Client: What is the target, and where does the binder sit?

Consultant: It is a thioredoxin family protein from Brevibacillus, possibly a single domain of it. The binder, a nanobody, covers several strands and the neighbouring helix and loops. All structures and binding changes here are a model's predictions, not measurements.

Client: Here are the sequences, each numbered sequentially rather than by an antibody scheme.

Target: MPDEQEKNTLMVFTNDMCGTCKHVITELDHVKRHYTDLRIIVVSSPIYYEEGLQVPDGVHLIRSDELMNTYLIHSVPTAMLIDREGIILATQSVSSYENIMDMIGLSAEKVS

Starting nanobody: EVQLVESGGGLVQAGGSLRLSCVASGITSNLDFMAWYRQPPGNERDWVATIAFGREVPADSVKGRFTVSRDNAKNTLYLQMNSLEPEDTATYYCWDADNDIWGQGTLVTVSS

Co-folded model of the target and the binder:
């Protein structure tokens, strides 16, 4: 019986005019394929809205500056790993799939 | 497996209040990351407010008027809407990030 309540969350903060953000977003399906139980949420600033921005299947998009401000995000792209209880396990700037995977791997070693 | 059912919508005069409920049923998780969206007639679905890990973040357009909250014992997400305006007229949906599911929506009509 799986414990669905123990999923970690990866939040990726972006905006639509950021080229590195677009690259990172295209790689999130690879992160999701590796961590199928990881909840991945892209939070994108609506200020630089660009039509046609897509996120991969299994990744969710919220357009909110308010969420960026709540999590004190001042630069993009930034990834944040959050556990089931809302504890921030890691926050760092990312530019690639490898940066994200390294962040998640180091955090898993610390958690258990 | 998880189902979300919104209720509490209806017709209300401008300046009035409504409380929407979103009840989660089935094999439920902690429901630690949920949101309210609304779809005004003829428009796209817009983000209204998120509750994530016990923290409420409303959109600036409804801040001070709408409050989101949760009753964990009842697996229910609430949206308290005060000082309603005709532009708040929409079908309101709740969304659960863990299961990536939506309710069927509840219509709120605000008349002058």
């Amino acid at each position: 019986m799986p414990d669905e309540q123990e999923k970690n969350t990866l939040m990726v903060f972006t905006n639509d005019m950021c080229g590195t953000c677009k690259h990172v977003i295209t790689e999130l399906d690879h992160v999701k394929r590796h961590y199928t139980d990881l909840r991945i949420i892209v939070v994108s600033s609506p200020i630089y809205y660009e039509e046609g921005l897509q996120v991969p299947d299994g990744v969710h998009l919220i357009r909110s500056d308010e969420l960026m401000n709540t999590y004190l995000i001042h630069s993009v792209p930034t990834a944040m790993l959050i556990d089931r209880e809302g504890i921030i396990l890691a926050t760092q700037s990312v530019s690639s799939y490898e940066n994200i995977m390294d962040m998640i791997g180091l955090s898993a070693e610390k958690v258990s | 497996e998880v189902q979300l059912v919104e209720s509490g919508g209806g017709l209300v005069q401008a300046g009035g209040s409504l409380r929407l409920s979103c009840v989660a049923s089935g094999i439920t998780s902690n429901l630690d990351f949920m949101a309210w969206y609304r779809q005004p007639p003829g428009n796209e679905r817009d983000w209204v407010a998120t509750i994530a890990f016990g923290r409420e973040v409303p959109a600036d357009s409804v801040k001070g008027r709408f409050t989101v909250s949760r009753d964990n014992a009842k697996n229910t997400l609430y949206l308290q809407m005060n000082s309603l305006e005709p532009e708040d007229t929409a079908t309101y949906y709740c969304w659960d990030a863990d299961n990536d599911i939506w309710g069927q929506g509840t219509l709120v009509t605000v008349s002058s």

Every substitution is in the nanobody, and each step is made on and compared with the best design so far. What does F33Y/D98N do?

Consultant: It is predicted to be strongly deleterious. In CDR1, F33 packs against target M11, I41 and I62, while D98 in CDR3 forms a salt bridge with target K7. The variant has no reliable pose, perhaps because it adds a hydroxyl among hydrophobic residues and removes a paired charge.

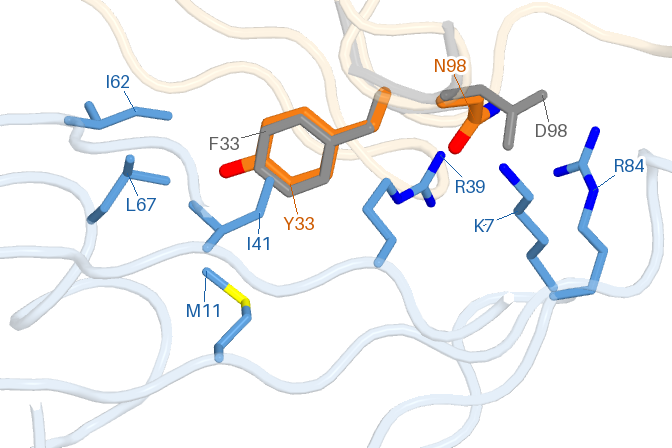
F33Y/D98N on the earlier pose near target K7, M11, I41 and I62, with old side chains gray, new ones orange and target residues blue. Here and below, any dashes link polar atoms that lie close in one sampled model; the text counts only contacts that most of the models share.

Client: And S29L/A97V?

Consultant: The modelled interface deteriorates sharply, leaving no dependable pose. S29 in CDR1 only grazes target Q5, and A97 in CDR3 brushes target R39 and I41. Such light contacts don't explain the loss.

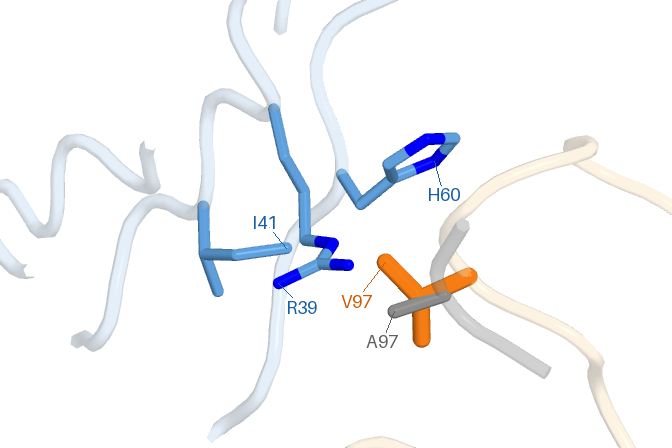
A97V beside target R39, I41 and H60.

Client: What about F33H/V57I?

Consultant: That variant is much less likely to bind, by the model, and its placement is uncertain. Histidine may be too polar for the hydrophobic patch under F33. Isoleucine also adds bulk in CDR2, where V57 rests on target helix residues E66, L67 and T70.

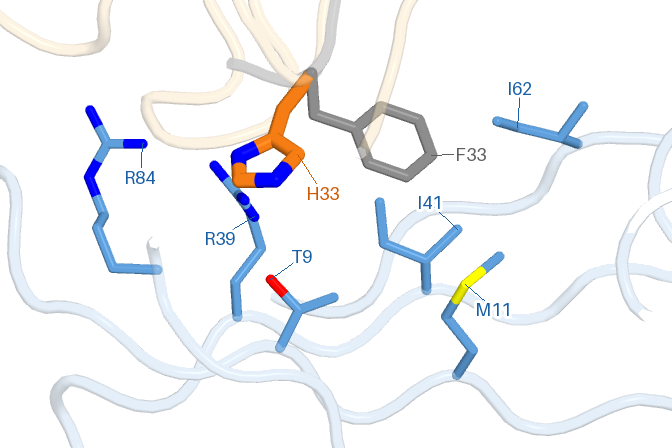
F33H on the earlier pose near target M11, I41 and I62.

Client: How does D32Y/R55S fare?

Consultant: It is predicted to be deleterious, with no trustworthy pose. D32 in CDR1 pairs with target R39, and R55 in CDR2 hydrogen-bonds to the backbone of target T70. Tyrosine lacks the charge and serine the reach, so either could contribute.

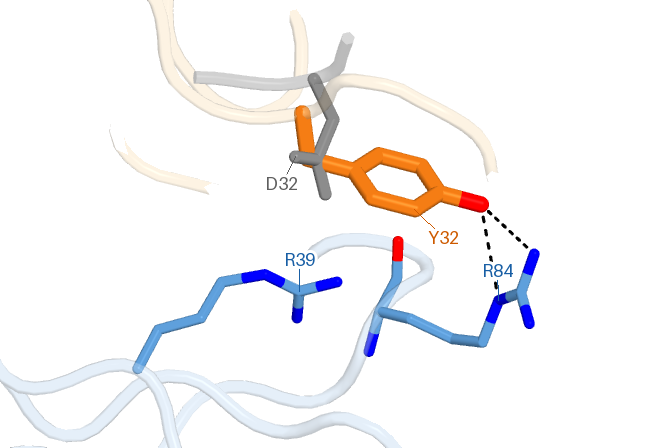
D32Y near target R39 and R84.

Client: Suppose we try F33G/V57T.

Consultant: The modelled interface deteriorates badly, and no clear pose emerges. Glycine removes the ring covering target M11, I41 and I62, while threonine brings a hydroxyl toward target L67. Both plausibly cost hydrophobic packing, and the starting design remains the best so far.

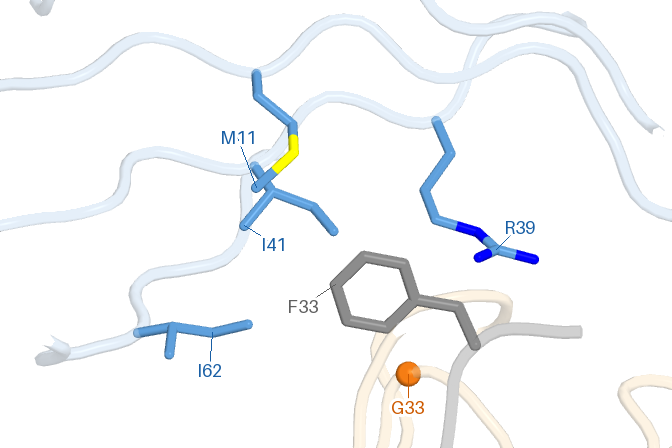
F33G beside target M11, R39, I41 and I62.

Client: What happens with A52I/F53Y?

Consultant: This pair is predicted to be strongly beneficial and is carried forward. In CDR2, A52 hardly reaches target Y71, whereas isoleucine packs against it and target M11. Y53 keeps the phenylalanine's packing on target I82, R84 and G86, and adds hydrogen bonds to target T9, R39 and the K7 backbone.

Elsewhere, binder N30 gains a hydrogen bond to target E6, while binder D32 and D98 lose their original salt bridges. Fuller packing and the new hydroxyl probably outweigh those losses, though their shares can't be separated.

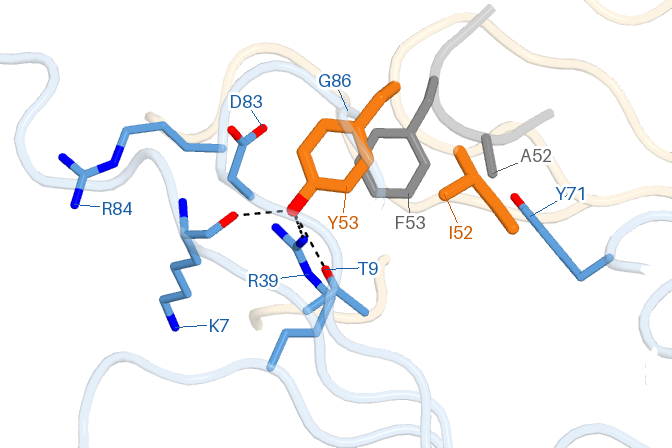
A52I/F53Y among target K7, T9, R39, Y71 and R84.

Client: With those in place, what about N30A/R55K?

Consultant: It is predicted to be neutral and isn't kept. Alanine gives up the hydrogen bond from N30 to target E6. Lysine retains the arginine's packing on target T70 but not Y71. Neither lost contact seems essential.

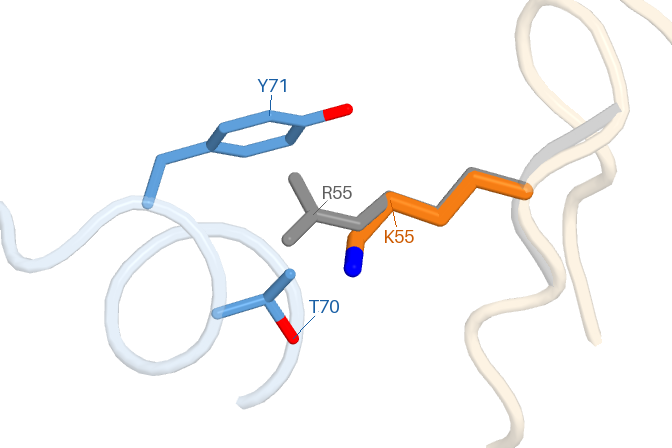
R55K beside target T70 and Y71.

Client: And S29L/D98G?

Consultant: By the model, it is far less likely to bind, with no settled pose. S29 only skims target Q5 and R39, but D98 now forms a salt bridge with that arginine. Glycine removes the charge and may loosen CDR3, although leucine also appeared in an earlier loss.

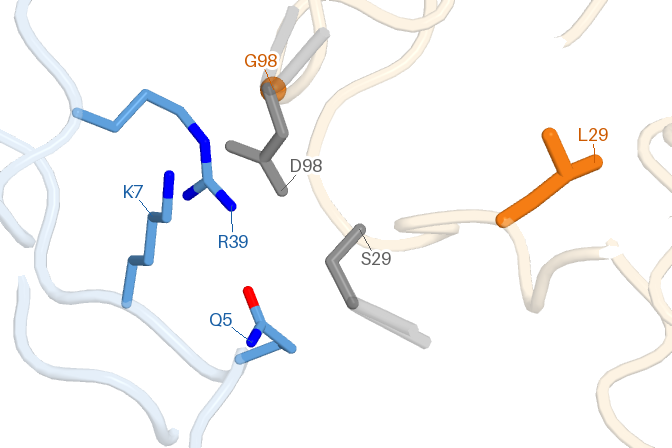
S29L/D98G on the earlier pose near target Q5, K7 and R39.

Client: What does I52L/A59S do?

Consultant: The modelled interface deteriorates. Leucine keeps the isoleucine's contact with target M11 but loses Y71, and binder F33 comes off target T9. Alanine and serine at 59 both just brush target E66, suggesting that branching at 52 matters more.

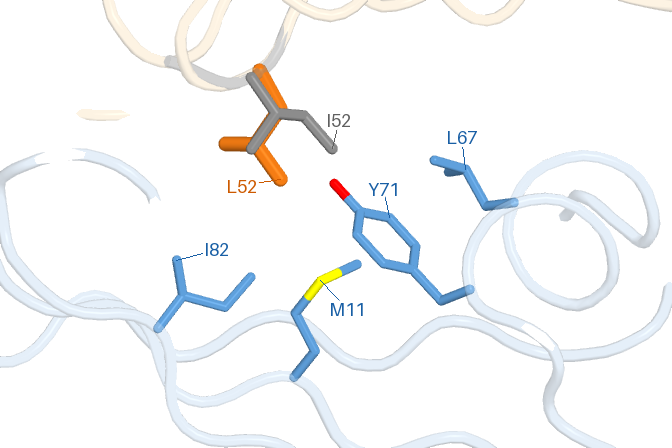
I52L near target M11, L67, Y71 and I82.

Client: How about T28D/Y53F?

Consultant: The prediction is strongly deleterious. Phenylalanine still packs on target I82 and G86, but the tyrosine's hydrogen bonds to target T9, R39 and the K7 backbone disappear. In CDR1, position 28 loses only a faint touch on target Q5. The missing hydroxyl is the likelier cause, though the added charge may contribute.

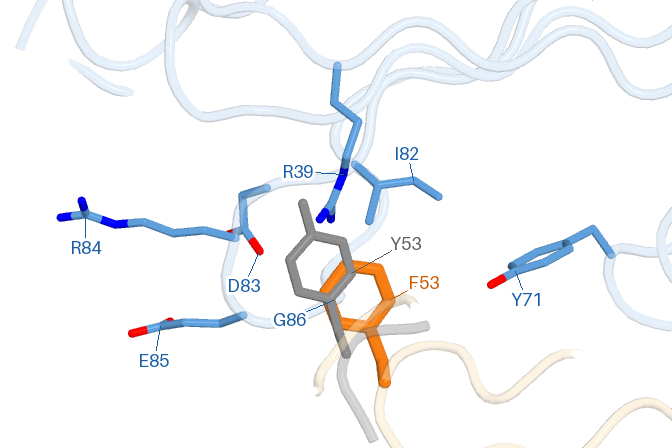
Y53F near target R39, I82, R84 and G86.

Client: What comes of S29A/A97I?

Consultant: The modelled interface improves, making this the best design so far. Position 29 loses its faint contacts. Where A97 merely brushed target R39 and I41, I97 packs on target H60 and hydrogen-bonds to it through the backbone. Binder I52 also reaches target L67, and binder Y53 bonds to the target D83 backbone, although binder F33 leaves target T9 and I41. A better seated CDR3 may explain the gain.

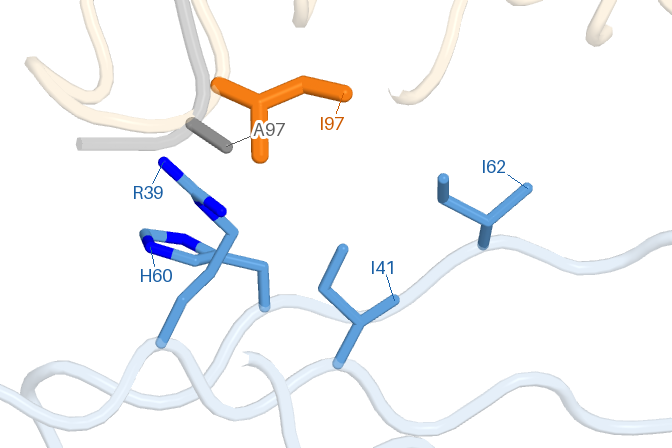
A97I beside target R39, I41, H60 and I62.

Client: From there, what about D32E/R55K/D98L?

Consultant: It is much less likely to bind, by the model, and can't be placed reliably. D32 has no lasting contact here, and R55 scarcely meets target T70. Leucine cannot replace the salt bridge from D98 to target R39, making it the main suspect.

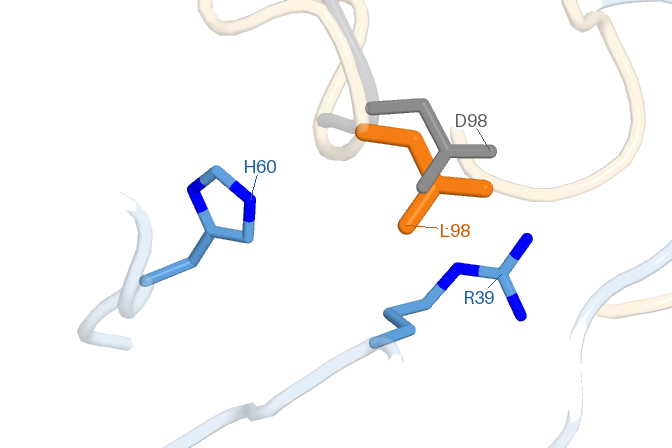
D98L on the earlier pose near target R39 and H60.

Client: And T28G/Y53F?

Consultant: This is predicted to be deleterious. Position 28 has no stable contact before or after. The ring at 53 still packs on target T9, I82 and G86, but loses its hydrogen bonds to T9 and the target D83 backbone. That again points to the hydroxyl.

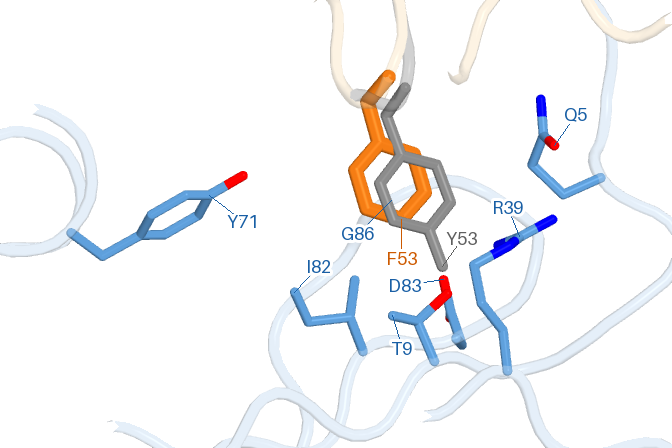
Y53F among target Q5, T9, I82, D83 and G86.

Client: What does V57L/D98L give?

Consultant: The modelled interface deteriorates severely, with no convincing pose. Leucine at 57 may crowd target E66 and L67, where valine packs, while leucine at 98 removes the charge paired with target R39.

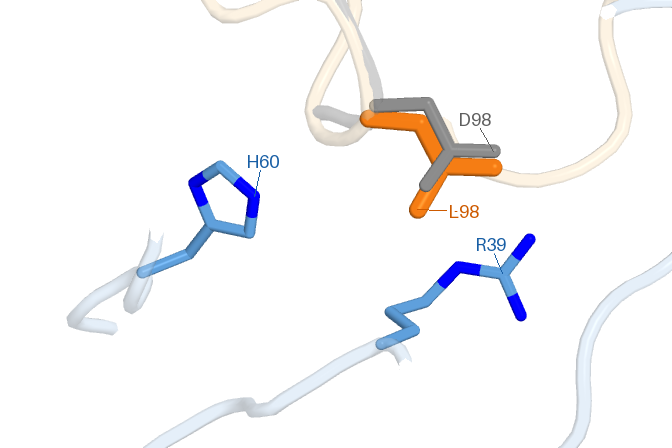
D98L on the earlier pose beside target R39 and H60.

Client: How does E56A/P58L/N99G fare?

Consultant: It is more likely to bind, by the model, and all three substitutions are kept. Position 56 in CDR2 and position 99 in CDR3 make no steady contact either way, and 58 only grazes target E66, so direct contacts don't explain it. The loops may settle differently: binder T50 gains packing on target L67, and binder N30 and F33 engage target E6.

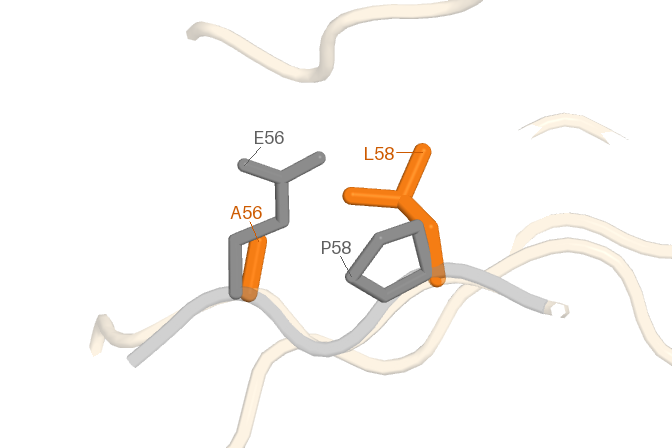
E56A/P58L, with no target residue close enough to be drawn.

Client: On that design, what about D32H/F33N/D98H?

Consultant: It is predicted to be highly deleterious, and the pose becomes uncertain. Both aspartates lie near target E6, so replacing them could ease repulsion. But the D98 salt bridge to target R39 goes too, as does the F33 ring that packs on E6 and R39, and these probably matter more.

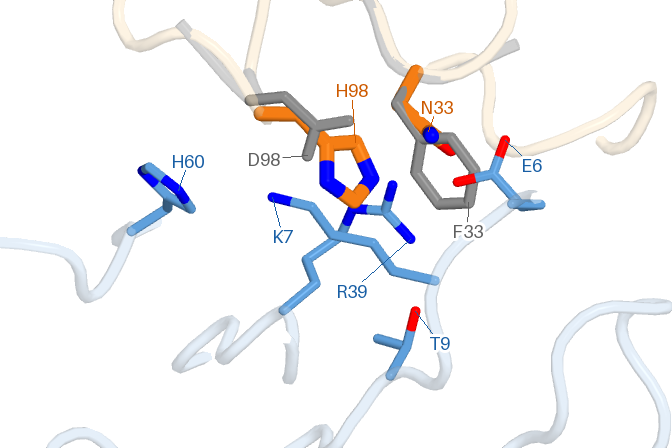
F33N/D98H on the earlier pose near target E6, R39 and H60.

Client: And F33H/Y53F/I97L?

Consultant: The modelled interface deteriorates greatly, and the pose shifts. H33 hydrogen-bonds to target R39 but leaves E6. F53 loses the tyrosine's bonds to target K7, T9 and D83. L97 still packs on target H60, though without the backbone bond. Binder W47 and D60 also lose contacts with target E66, suggesting that several anchors weaken together.

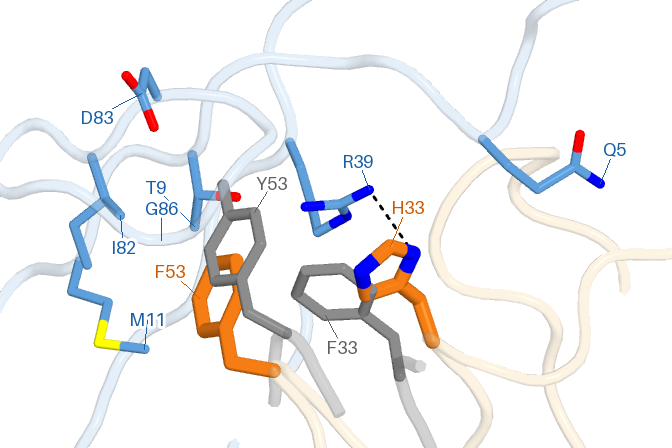
F33H/Y53F among target T9, M11, R39, I82 and G86.

Client: What happens with I52G/I97L?

Consultant: The variant is less likely to bind, by the model. Glycine gives up light contacts with target M11, L67 and Y71. In a shifted pose, leucine packs on target T9, R39 and I41 instead of H60. A new salt bridge from binder D32 to target R84 apparently fails to compensate.

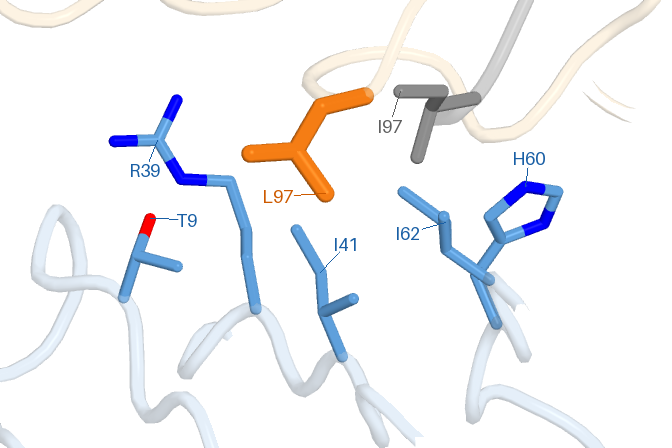
I97L near target T9, R39, I41 and H60.

Client: What about F33H/G99N?

Consultant: It is predicted to be strongly deleterious, with no reliable pose. G99 has no steady contact, and earlier designs docked with asparagine there. Suspicion therefore falls mainly on replacing F33, which packs on target E6 and R39.

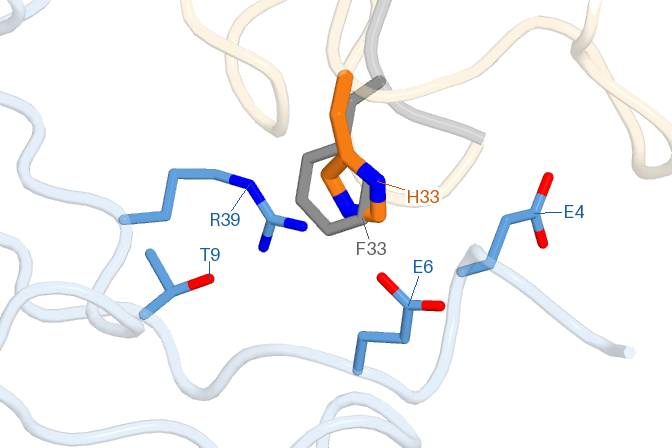
F33H near target E4, E6, T9 and R39.

Client: Which design is best overall?

Consultant: The one carrying S29A/A52I/F53Y/E56A/P58L/A97I/N99G. It has a confident modelled interface and is predicted to be far more likely to bind than the start.

Its sequence: EVQLVESGGGLVQAGGSLRLSCVASGITANLDFMAWYRQPPGNERDWVATIIYGRAVLADSVKGRFTVSRDNAKNTLYLQMNSLEPEDTATYYCWDIDGDIWGQGTLVTVSS

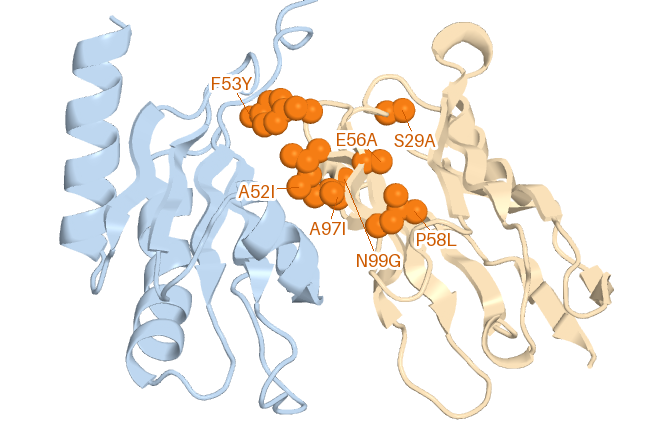
The final complex, with the target pale blue, the binder pale orange and side chains that differ from the start as orange spheres.

Client: So what does this target want from a binder?

Consultant: The predictions favor tyrosine at 53, packing on target I82 and G86 while hydrogen-bonding to T9 and nearby backbone. They favor isoleucine at 52, near target M11 and Y71, and at 97, against target H60. Phenylalanine at 33 and aspartate at 98 engage target R39, and valine suits 57 against the target helix. Framework W47 and D60 meet target E66, and binder W95 covers target H60 and I62, though none was varied. Binder positions 30 and 55 appear to tolerate alanine and lysine.

The predictions argue against removing the hydroxyl at 53 or the charge at 98, making 33 polar or small, and trading either isoleucine for leucine. Since substitutions always came in groups, each single-position preference remains an inference.